User: The site has a tryptophan on one of its helices, with leucine and isoleucine close by. What are the molecules?

The target is a phycobilisome protein from Oscillatoriales: MQAINSKLQELINENEGQYLSPGDLQGMKRYLQTFAERVKTYEMLREKGDLLVRHALKKFMSLHPDIMQKHGQRCYYDMTQVMRYSALAILKDDPRFFNDSLVLWQCNILTAYQRQNSCGVAYRCLKETTQAHLPSSANQYLDPYINRMIEALDIPPKLMANVQKAAIAT

The starting design is a 64-residue minibinder: GLSFKSKEELIEFIAEQLNMDRESAEKMAKNPYGVALALIKAYPGDEDEVYRALYAYKRQFLKQ

Modelled complex:
Amino acid sequence: MQAINSKLQELINENEGQYLSPGDLQGMKRYLQTFAERVKTYEMLREKGDLLVRHALKKFMSLHPDIMQKHGQRCYYDMTQVMRYSALAILKDDPRFFNDSLVLWQCNILTAYQRQNSCGVAYRCLKETTQAHLPSSANQYLDPYINRMIEALDIPPKLMANVQKAAIAT
Amino acid sequence: GLSFKSKEELIEFIAEQLNMDRESAEKMAKNPYGVALALIKAYPGDEDEVYRALYAYKRQFLKQ
Repeated sequence: MQAINSKLQELINENEGQYLSPGDLQGMKRYLQTFAERVKTYEMLREKGDLLVRHALKKFMSLHPDIMQKHGQRCYYDMTQVMRYSALAILKDDPRFFNDSLVLWQCNILTAYQRQNSCGVAYRCLKETTQAHLPSSANQYLDPYINRMIEALDIPPKLMANVQKAAIAT
Repeated sequence: GLSFKSKEELIEFIAEQLNMDRESAEKMAKNPYGVALALIKAYPGDEDEVYRALYAYKRQFLKQ
């Protein structure tokens, strides 16, 4: 049976044939203690997520109308995926799931198209929107995931220098 | 659309598109950035295909 989050699965695997340490068990207890709040947050994001994305992109459009004209449907799809994966990651309490399933892919393709800076502005608009429209009880769980997107878009990808030069030259 | 049947097929694609040796392409294949660059090179001006192909690869990658 596979555990609901990556951290719990690793703890079980590392301790196969042995009891969990008191410290490892405390982590599981903390997850259980917050689970009801995580479910409520998930349900709120499912209900309000599309409206939040549309509002954030309306703010972004006022800053970058040319980008929204060219890439608006892509921006909407991408940000919708960020909200959906954030909600799942909150429910699972699994930031590794979020990084591996979303951030790694979306941020690298945006950087390959050289859009990381403008998209960073868009996710700051999302953060402002969620902070203005969601209660603090939800934002305590959501903010870390939106911040992961913003931070990932602010860090240049590691790439061999001659490969970058070759890709740019063509 | 484009999909990769094996890791070797992906490495070969990257080596061809980015004009690099197999060892460099193998390192590049471990990073979605490198895969994205190769796809952009292969499909200039076709963002929909680049996104489709990258996310098709993502689905195969996450199954493993």

Advisor: That is the target's Trp105. The binder covers it and the neighbouring Ile109, Ala112 and Tyr113, mainly with its third and fourth helices, while target Arg74 and Arg115 give the site a positive edge. All structures and effects on binding here are a model's predictions, not measurements.

User: Taking this design as the baseline, would K58D be worth keeping?

Advisor: No, predicted binding declines sharply. Binder Lys58, in the fourth helix, lies against target Ser101 and Trp105 and hydrogen-bonds to Tyr85 and the Ser101 backbone. The mutant has no reliable docked position. Aspartate is probably too short to replace these contacts, and it cannot donate those hydrogen bonds.

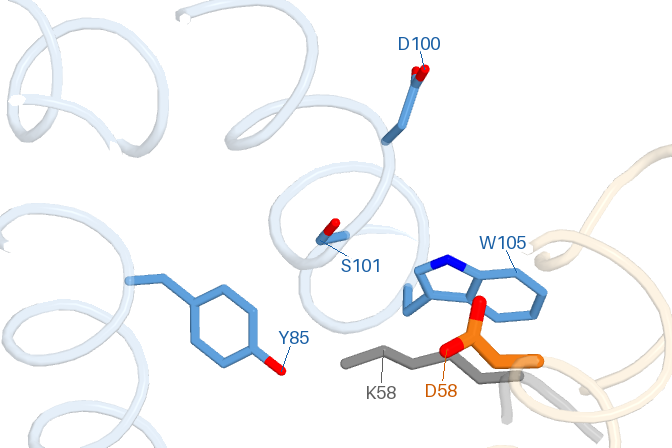
K58D overlaid on the baseline pose, with the old side chain gray, the new one orange, and target Tyr85, Asp100, Ser101 and Trp105 blue. The close-ups each come from a single predicted structure, whose polar contacts are dashed; the discussion ignores those that don't recur across predictions.

User: What does V50W do to complex formation?

Advisor: It is predicted to be strongly disfavoured. Binder Val50, also in the fourth helix, rests against target Tyr113. With tryptophan the model settles on no convincing arrangement, which suggests too little room for a double ring.

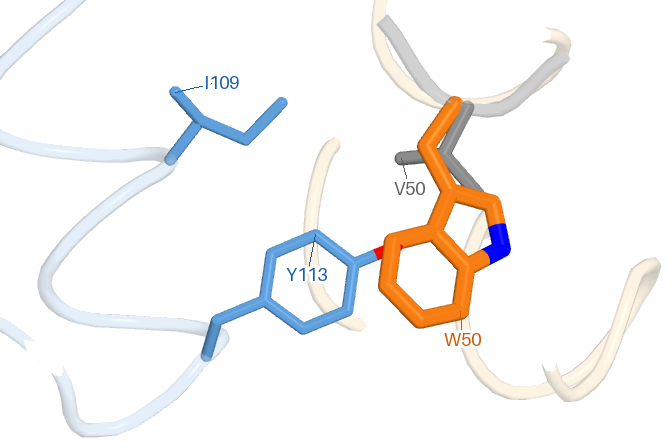
V50W overlaid on the baseline pose, with target Ile109 and Tyr113.

User: With E47R, does the binder become less sticky?

Advisor: Yes, less sticky in the prediction. Binder Glu47, early in the fourth helix, touches target Tyr113 and forms a salt bridge with Arg115. Arginine keeps the Tyr113 contact and reaches target His71, but puts positive charge beside Arg115. Trading attraction for repulsion probably outweighs the added contact.

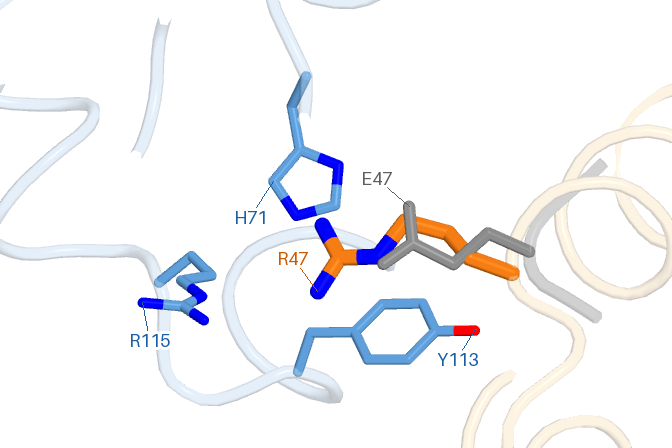
E47R with target His71, Tyr113 and Arg115.

User: Could L54F boost affinity?

Advisor: Yes, it is expected to, and this mutant becomes the baseline. Binder Leu54, midway along the fourth helix, meets target Trp105 and Ile109. Phenylalanine keeps the same partners, and its broad ring may cover that hydrophobic patch more fully. The gain comes even though binder Lys58 loses its hydrogen bond to target Tyr85 and its packing against Ser101.

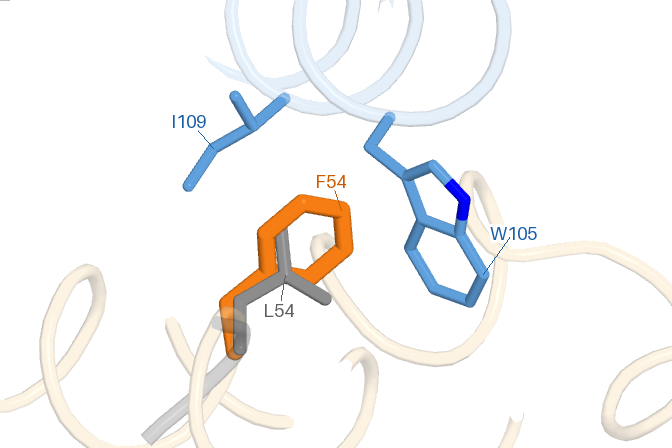
L54F with target Trp105 and Ile109.

User: Is Y51R worth adopting on top of that?

Advisor: No, computed binding falls steeply. Binder Tyr51, in the fourth helix, lies against target Arg74, Ile109 and Tyr113. Arginine gains a salt bridge to target Asp78, but loses Tyr113 and comes close to Arg74 and Arg115, both positive like itself.

The whole binder shifts. Its Pro32 leaves target Leu104 and Asn108, and its Tyr33 leaves Thr111, while Tyr33 and Ile40 find other partners. The new salt bridge apparently cannot make up for the repulsion and the missing ring.

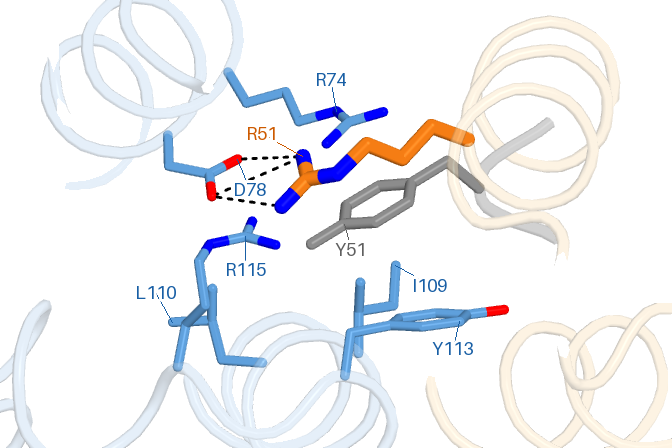
Y51R with target Arg74, Asp78, Ile109, Tyr113 and Arg115.

User: How does K58E affect complex formation?

Advisor: The model disfavours it. In this baseline, binder Lys58 touches target Trp105 and hydrogen-bonds to the Ser101 backbone. Glutamate still reaches the tryptophan but loses the bond. Together with K58D, this suggests the position suits a long, positive hydrogen-bond donor, particularly with target Asp100 nearby.

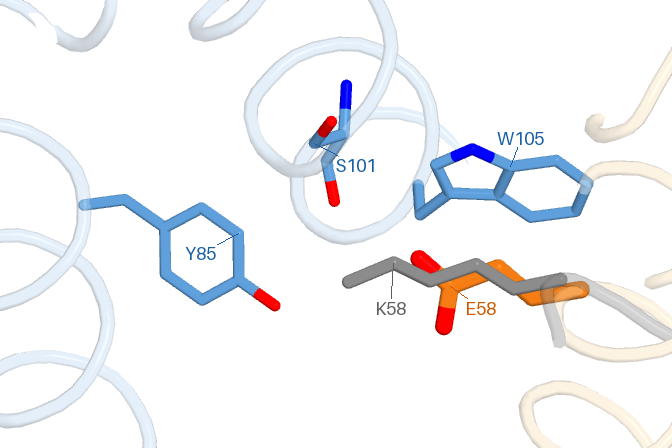
K58E with target Tyr85, Ser101 and Trp105.

User: Does P32Y cost the binder any stickiness?

Advisor: Yes, it is predicted to be far less sticky. Binder Pro32, at the start of the third helix, nestles against target Leu104, Trp105 and Asn108. Tyrosine touches the same residues, and the only loss is between binder Tyr33 and target Pro157, so contacts hardly explain the drop. Proline's compact, rigid ring may set the local shape.

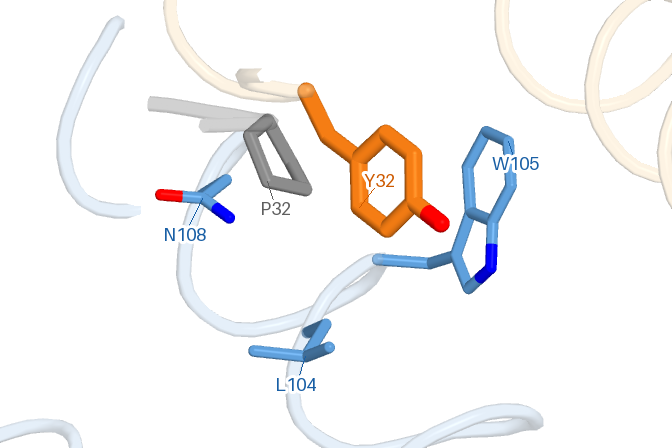
P32Y with target Leu104, Trp105 and Asn108.

User: Might Y57W strengthen binding?

Advisor: Yes, predicted binding improves, and the baseline now carries L54F+Y57W. Binder position 57, about a helical turn from Phe54, contacts target Trp105 before and after the change. The larger ring system plausibly buries more of the target's tryptophan.

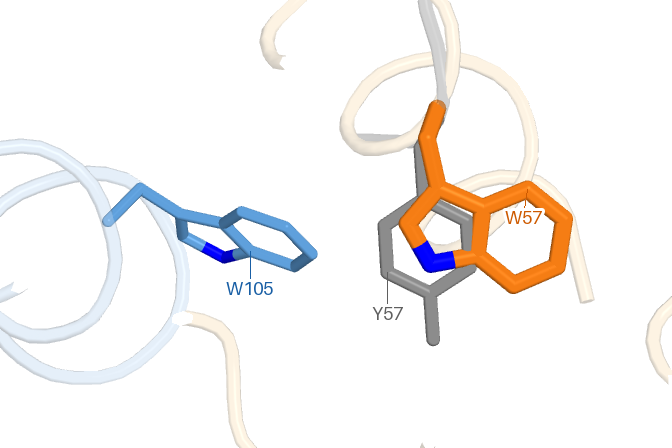
Y57W with target Trp105.

User: Would E47D be a change to keep?

Advisor: No, modelled binding declines. Aspartate preserves binder Glu47's salt bridge to target Arg115 and its packing against Tyr113, and even adds a hydrogen bond to that tyrosine. These contacts do not account for the loss. Perhaps the shorter side chain pairs less comfortably, or suits the helix less well.

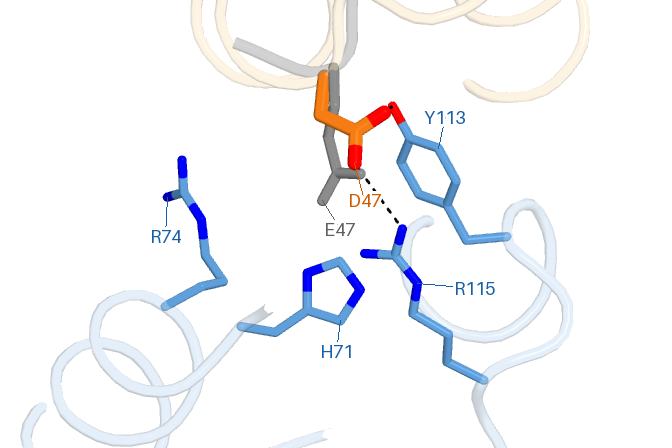
E47D with target His71, Arg74, Tyr113 and Arg115.

User: What is the forecast for the complex with L37V?

Advisor: Its formation is predicted to be essentially unaffected, so the baseline stands. Binder Leu37, in the third helix, touches target Ala112 and Val163. The shorter valine keeps only Val163, so this position's contact with Ala112 seems dispensable.

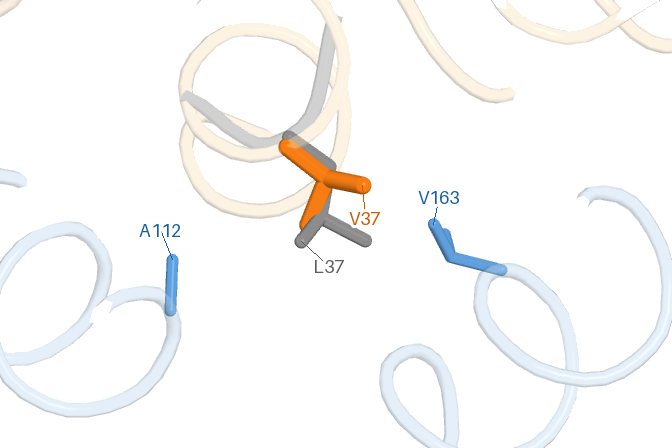
L37V with target Ala112 and Val163.

User: Is the binder less sticky with L18F?

Advisor: No, about equally sticky in the model, and the change is not carried forward. Binder Leu18, in the first helix, only grazes target Ala167. Phenylalanine makes fuller contact there, and binder Lys27 picks up target Met160, but this extra packing at the rim appears to add little.

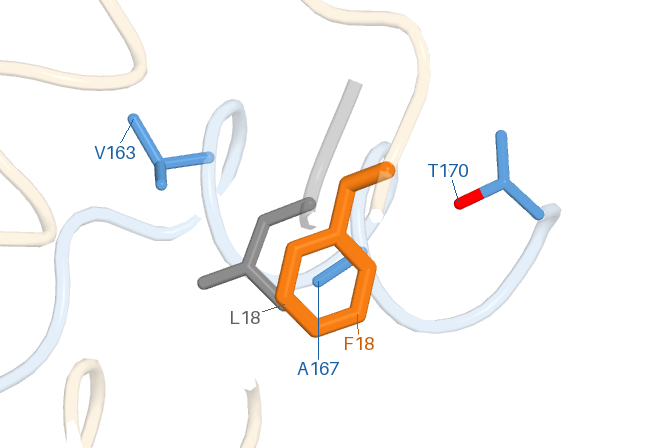
L18F with target Val163, Ala167 and Thr170.

User: Could I40T raise affinity?

Advisor: No, it is expected to lower it. Binder Ile40, in the third helix, covers target Ala112 and Tyr113. Threonine keeps only Tyr113, and binder Leu37 also slips off Ala112. A smaller, more polar side chain probably leaves this hydrophobic spot poorly covered.

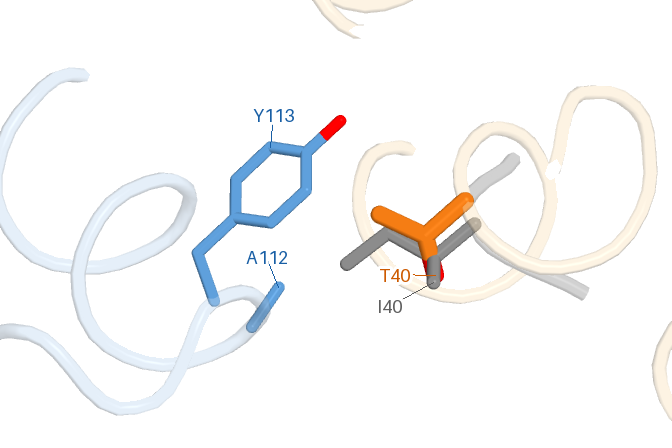
I40T with target Ala112 and Tyr113.

User: With Trp57 now in the binder, would Y51R be worth keeping?

Advisor: No, predicted binding again falls steeply. As before, arginine gives up the tyrosine's contact with target Tyr113 and pairs with Asp78, close to the positive Arg74 and Arg115. The binder shifts, pulling its Pro32 off target Leu104 and Asn108. The mismatch seems to be unrelieved by the change at position 57.

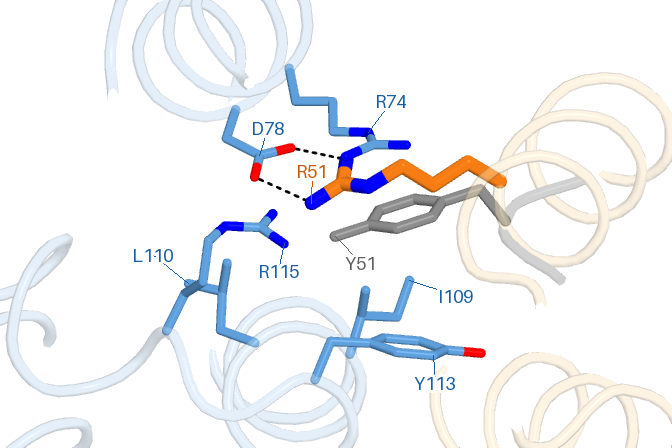
Y51R with target Arg74, Asp78, Ile109, Tyr113 and Arg115.

User: How does complex formation fare with P32Q?

Advisor: It is strongly disfavoured in the prediction. Glutamine keeps binder Pro32's contacts with target Trp105 and Asn108 but loses Leu104. Tyrosine kept Leu104 and also fared badly, so the likelier common cause is the loss of proline's shape and backbone restraint.

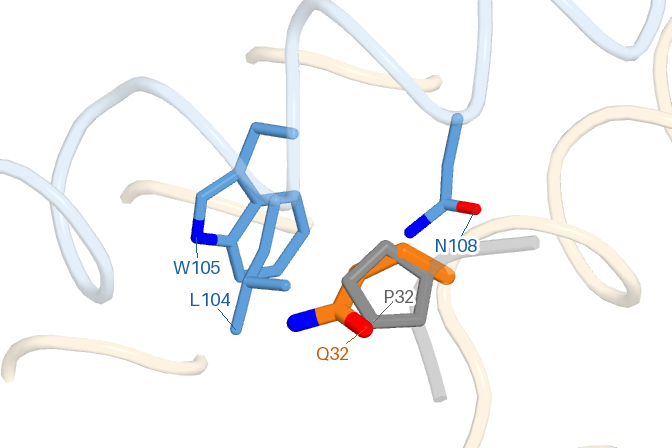
P32Q with target Leu104, Trp105 and Asn108.

User: Does Y51N make the binder any less sticky?

Advisor: Yes, much less, according to the model, which finds no dependable placement for this mutant. Asparagine is probably too small and polar to span target Arg74, Ile109 and Tyr113 as binder Tyr51 does. Since it is uncharged, repulsion is unlikely to be the whole story at this position; the aromatic ring itself seems to matter.

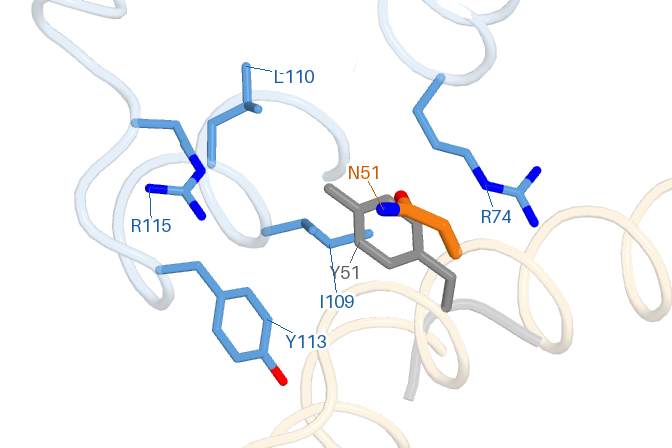
Y51N with target Arg74, Ile109, Leu110, Tyr113 and Arg115.

User: Could F54I give binding a boost?

Advisor: No, computed binding weakens. Isoleucine touches target Trp105 and Ile109 just as binder Phe54 does, and binder Tyr55 gains a contact with Ile109. With phenylalanine ahead of both leucine and isoleucine, a flat aromatic face appears to fit better than a branched aliphatic chain.

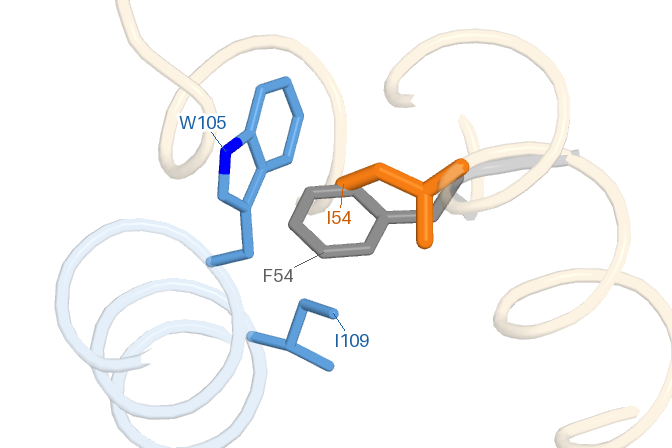
F54I with target Trp105 and Ile109.

User: Would L18K be worth adopting?

Advisor: No, predicted binding drops sharply. Lysine loses binder Leu18's faint touch on target Ala167 and finds no lasting partner, while binder Met28 and Tyr33 gain contacts with target Ile168 and Gln164, respectively. That hardly explains so large a drop. Since phenylalanine is tolerated, a hydrophobic residue here may support the binder's own fold.

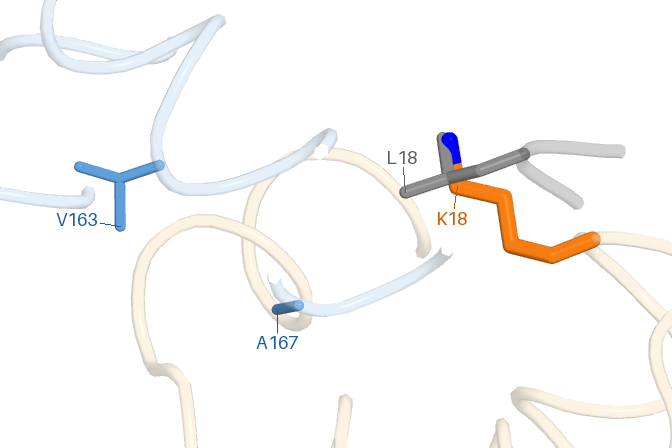
L18K with target Val163 and Ala167.

User: What is predicted for the complex with L37F?

Advisor: Complex formation is expected to stay about the same, so the baseline is unchanged. Phenylalanine trades binder Leu37's contacts with target Ala112 and Val163 for Gln164 and Ala167. As with valine, the position seems able to accommodate a hydrophobic side chain of a different size.

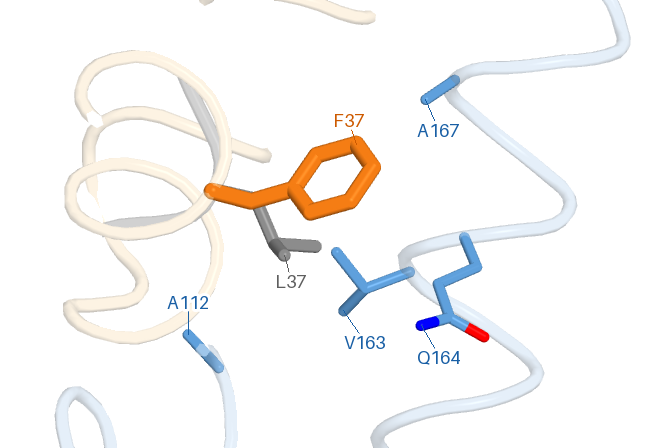
L37F with target Ala112, Val163, Gln164 and Ala167.

User: Which design comes out best overall?

Advisor: The L54F+Y57W mutant, which is predicted to bind better than the starting design and has a confidently modelled interface.

Its sequence is: GLSFKSKEELIEFIAEQLNMDRESAEKMAKNPYGVALALIKAYPGDEDEVYRAFYAWKRQFLKQ

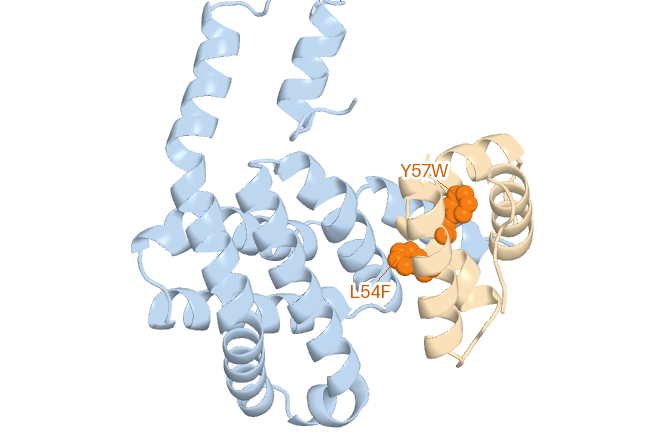
The final complex, with the target pale blue, the binder pale orange, and the changed side chains Phe54 and Trp57 as orange spheres.

User: So what does this target want from a binder?

Advisor: The predictions favour large aromatic side chains around target Trp105, with phenylalanine at binder position 54 and tryptophan at 57. Binder Pro32 and Lys58 complete that patch, one compact and rigid, the other long and able to hydrogen-bond to the target's Ser101 backbone.

Along target Ile109, Ala112 and Tyr113, they favour the binder's aromatic Tyr51, hydrophobic Ile40 and modestly sized Val50. At the positive edge, binder Glu47 suits target Arg115 better than aspartate does. Binder positions 18 and 37 tolerate the other hydrophobic residues tried, with no clear gain.

The changes to avoid in the binder, on these predictions, are positive charge at 47 or 51, acids at 58, lysine at 18, a bulky ring at 50, small polar residues at 40 or 51, and replacing the proline at 32.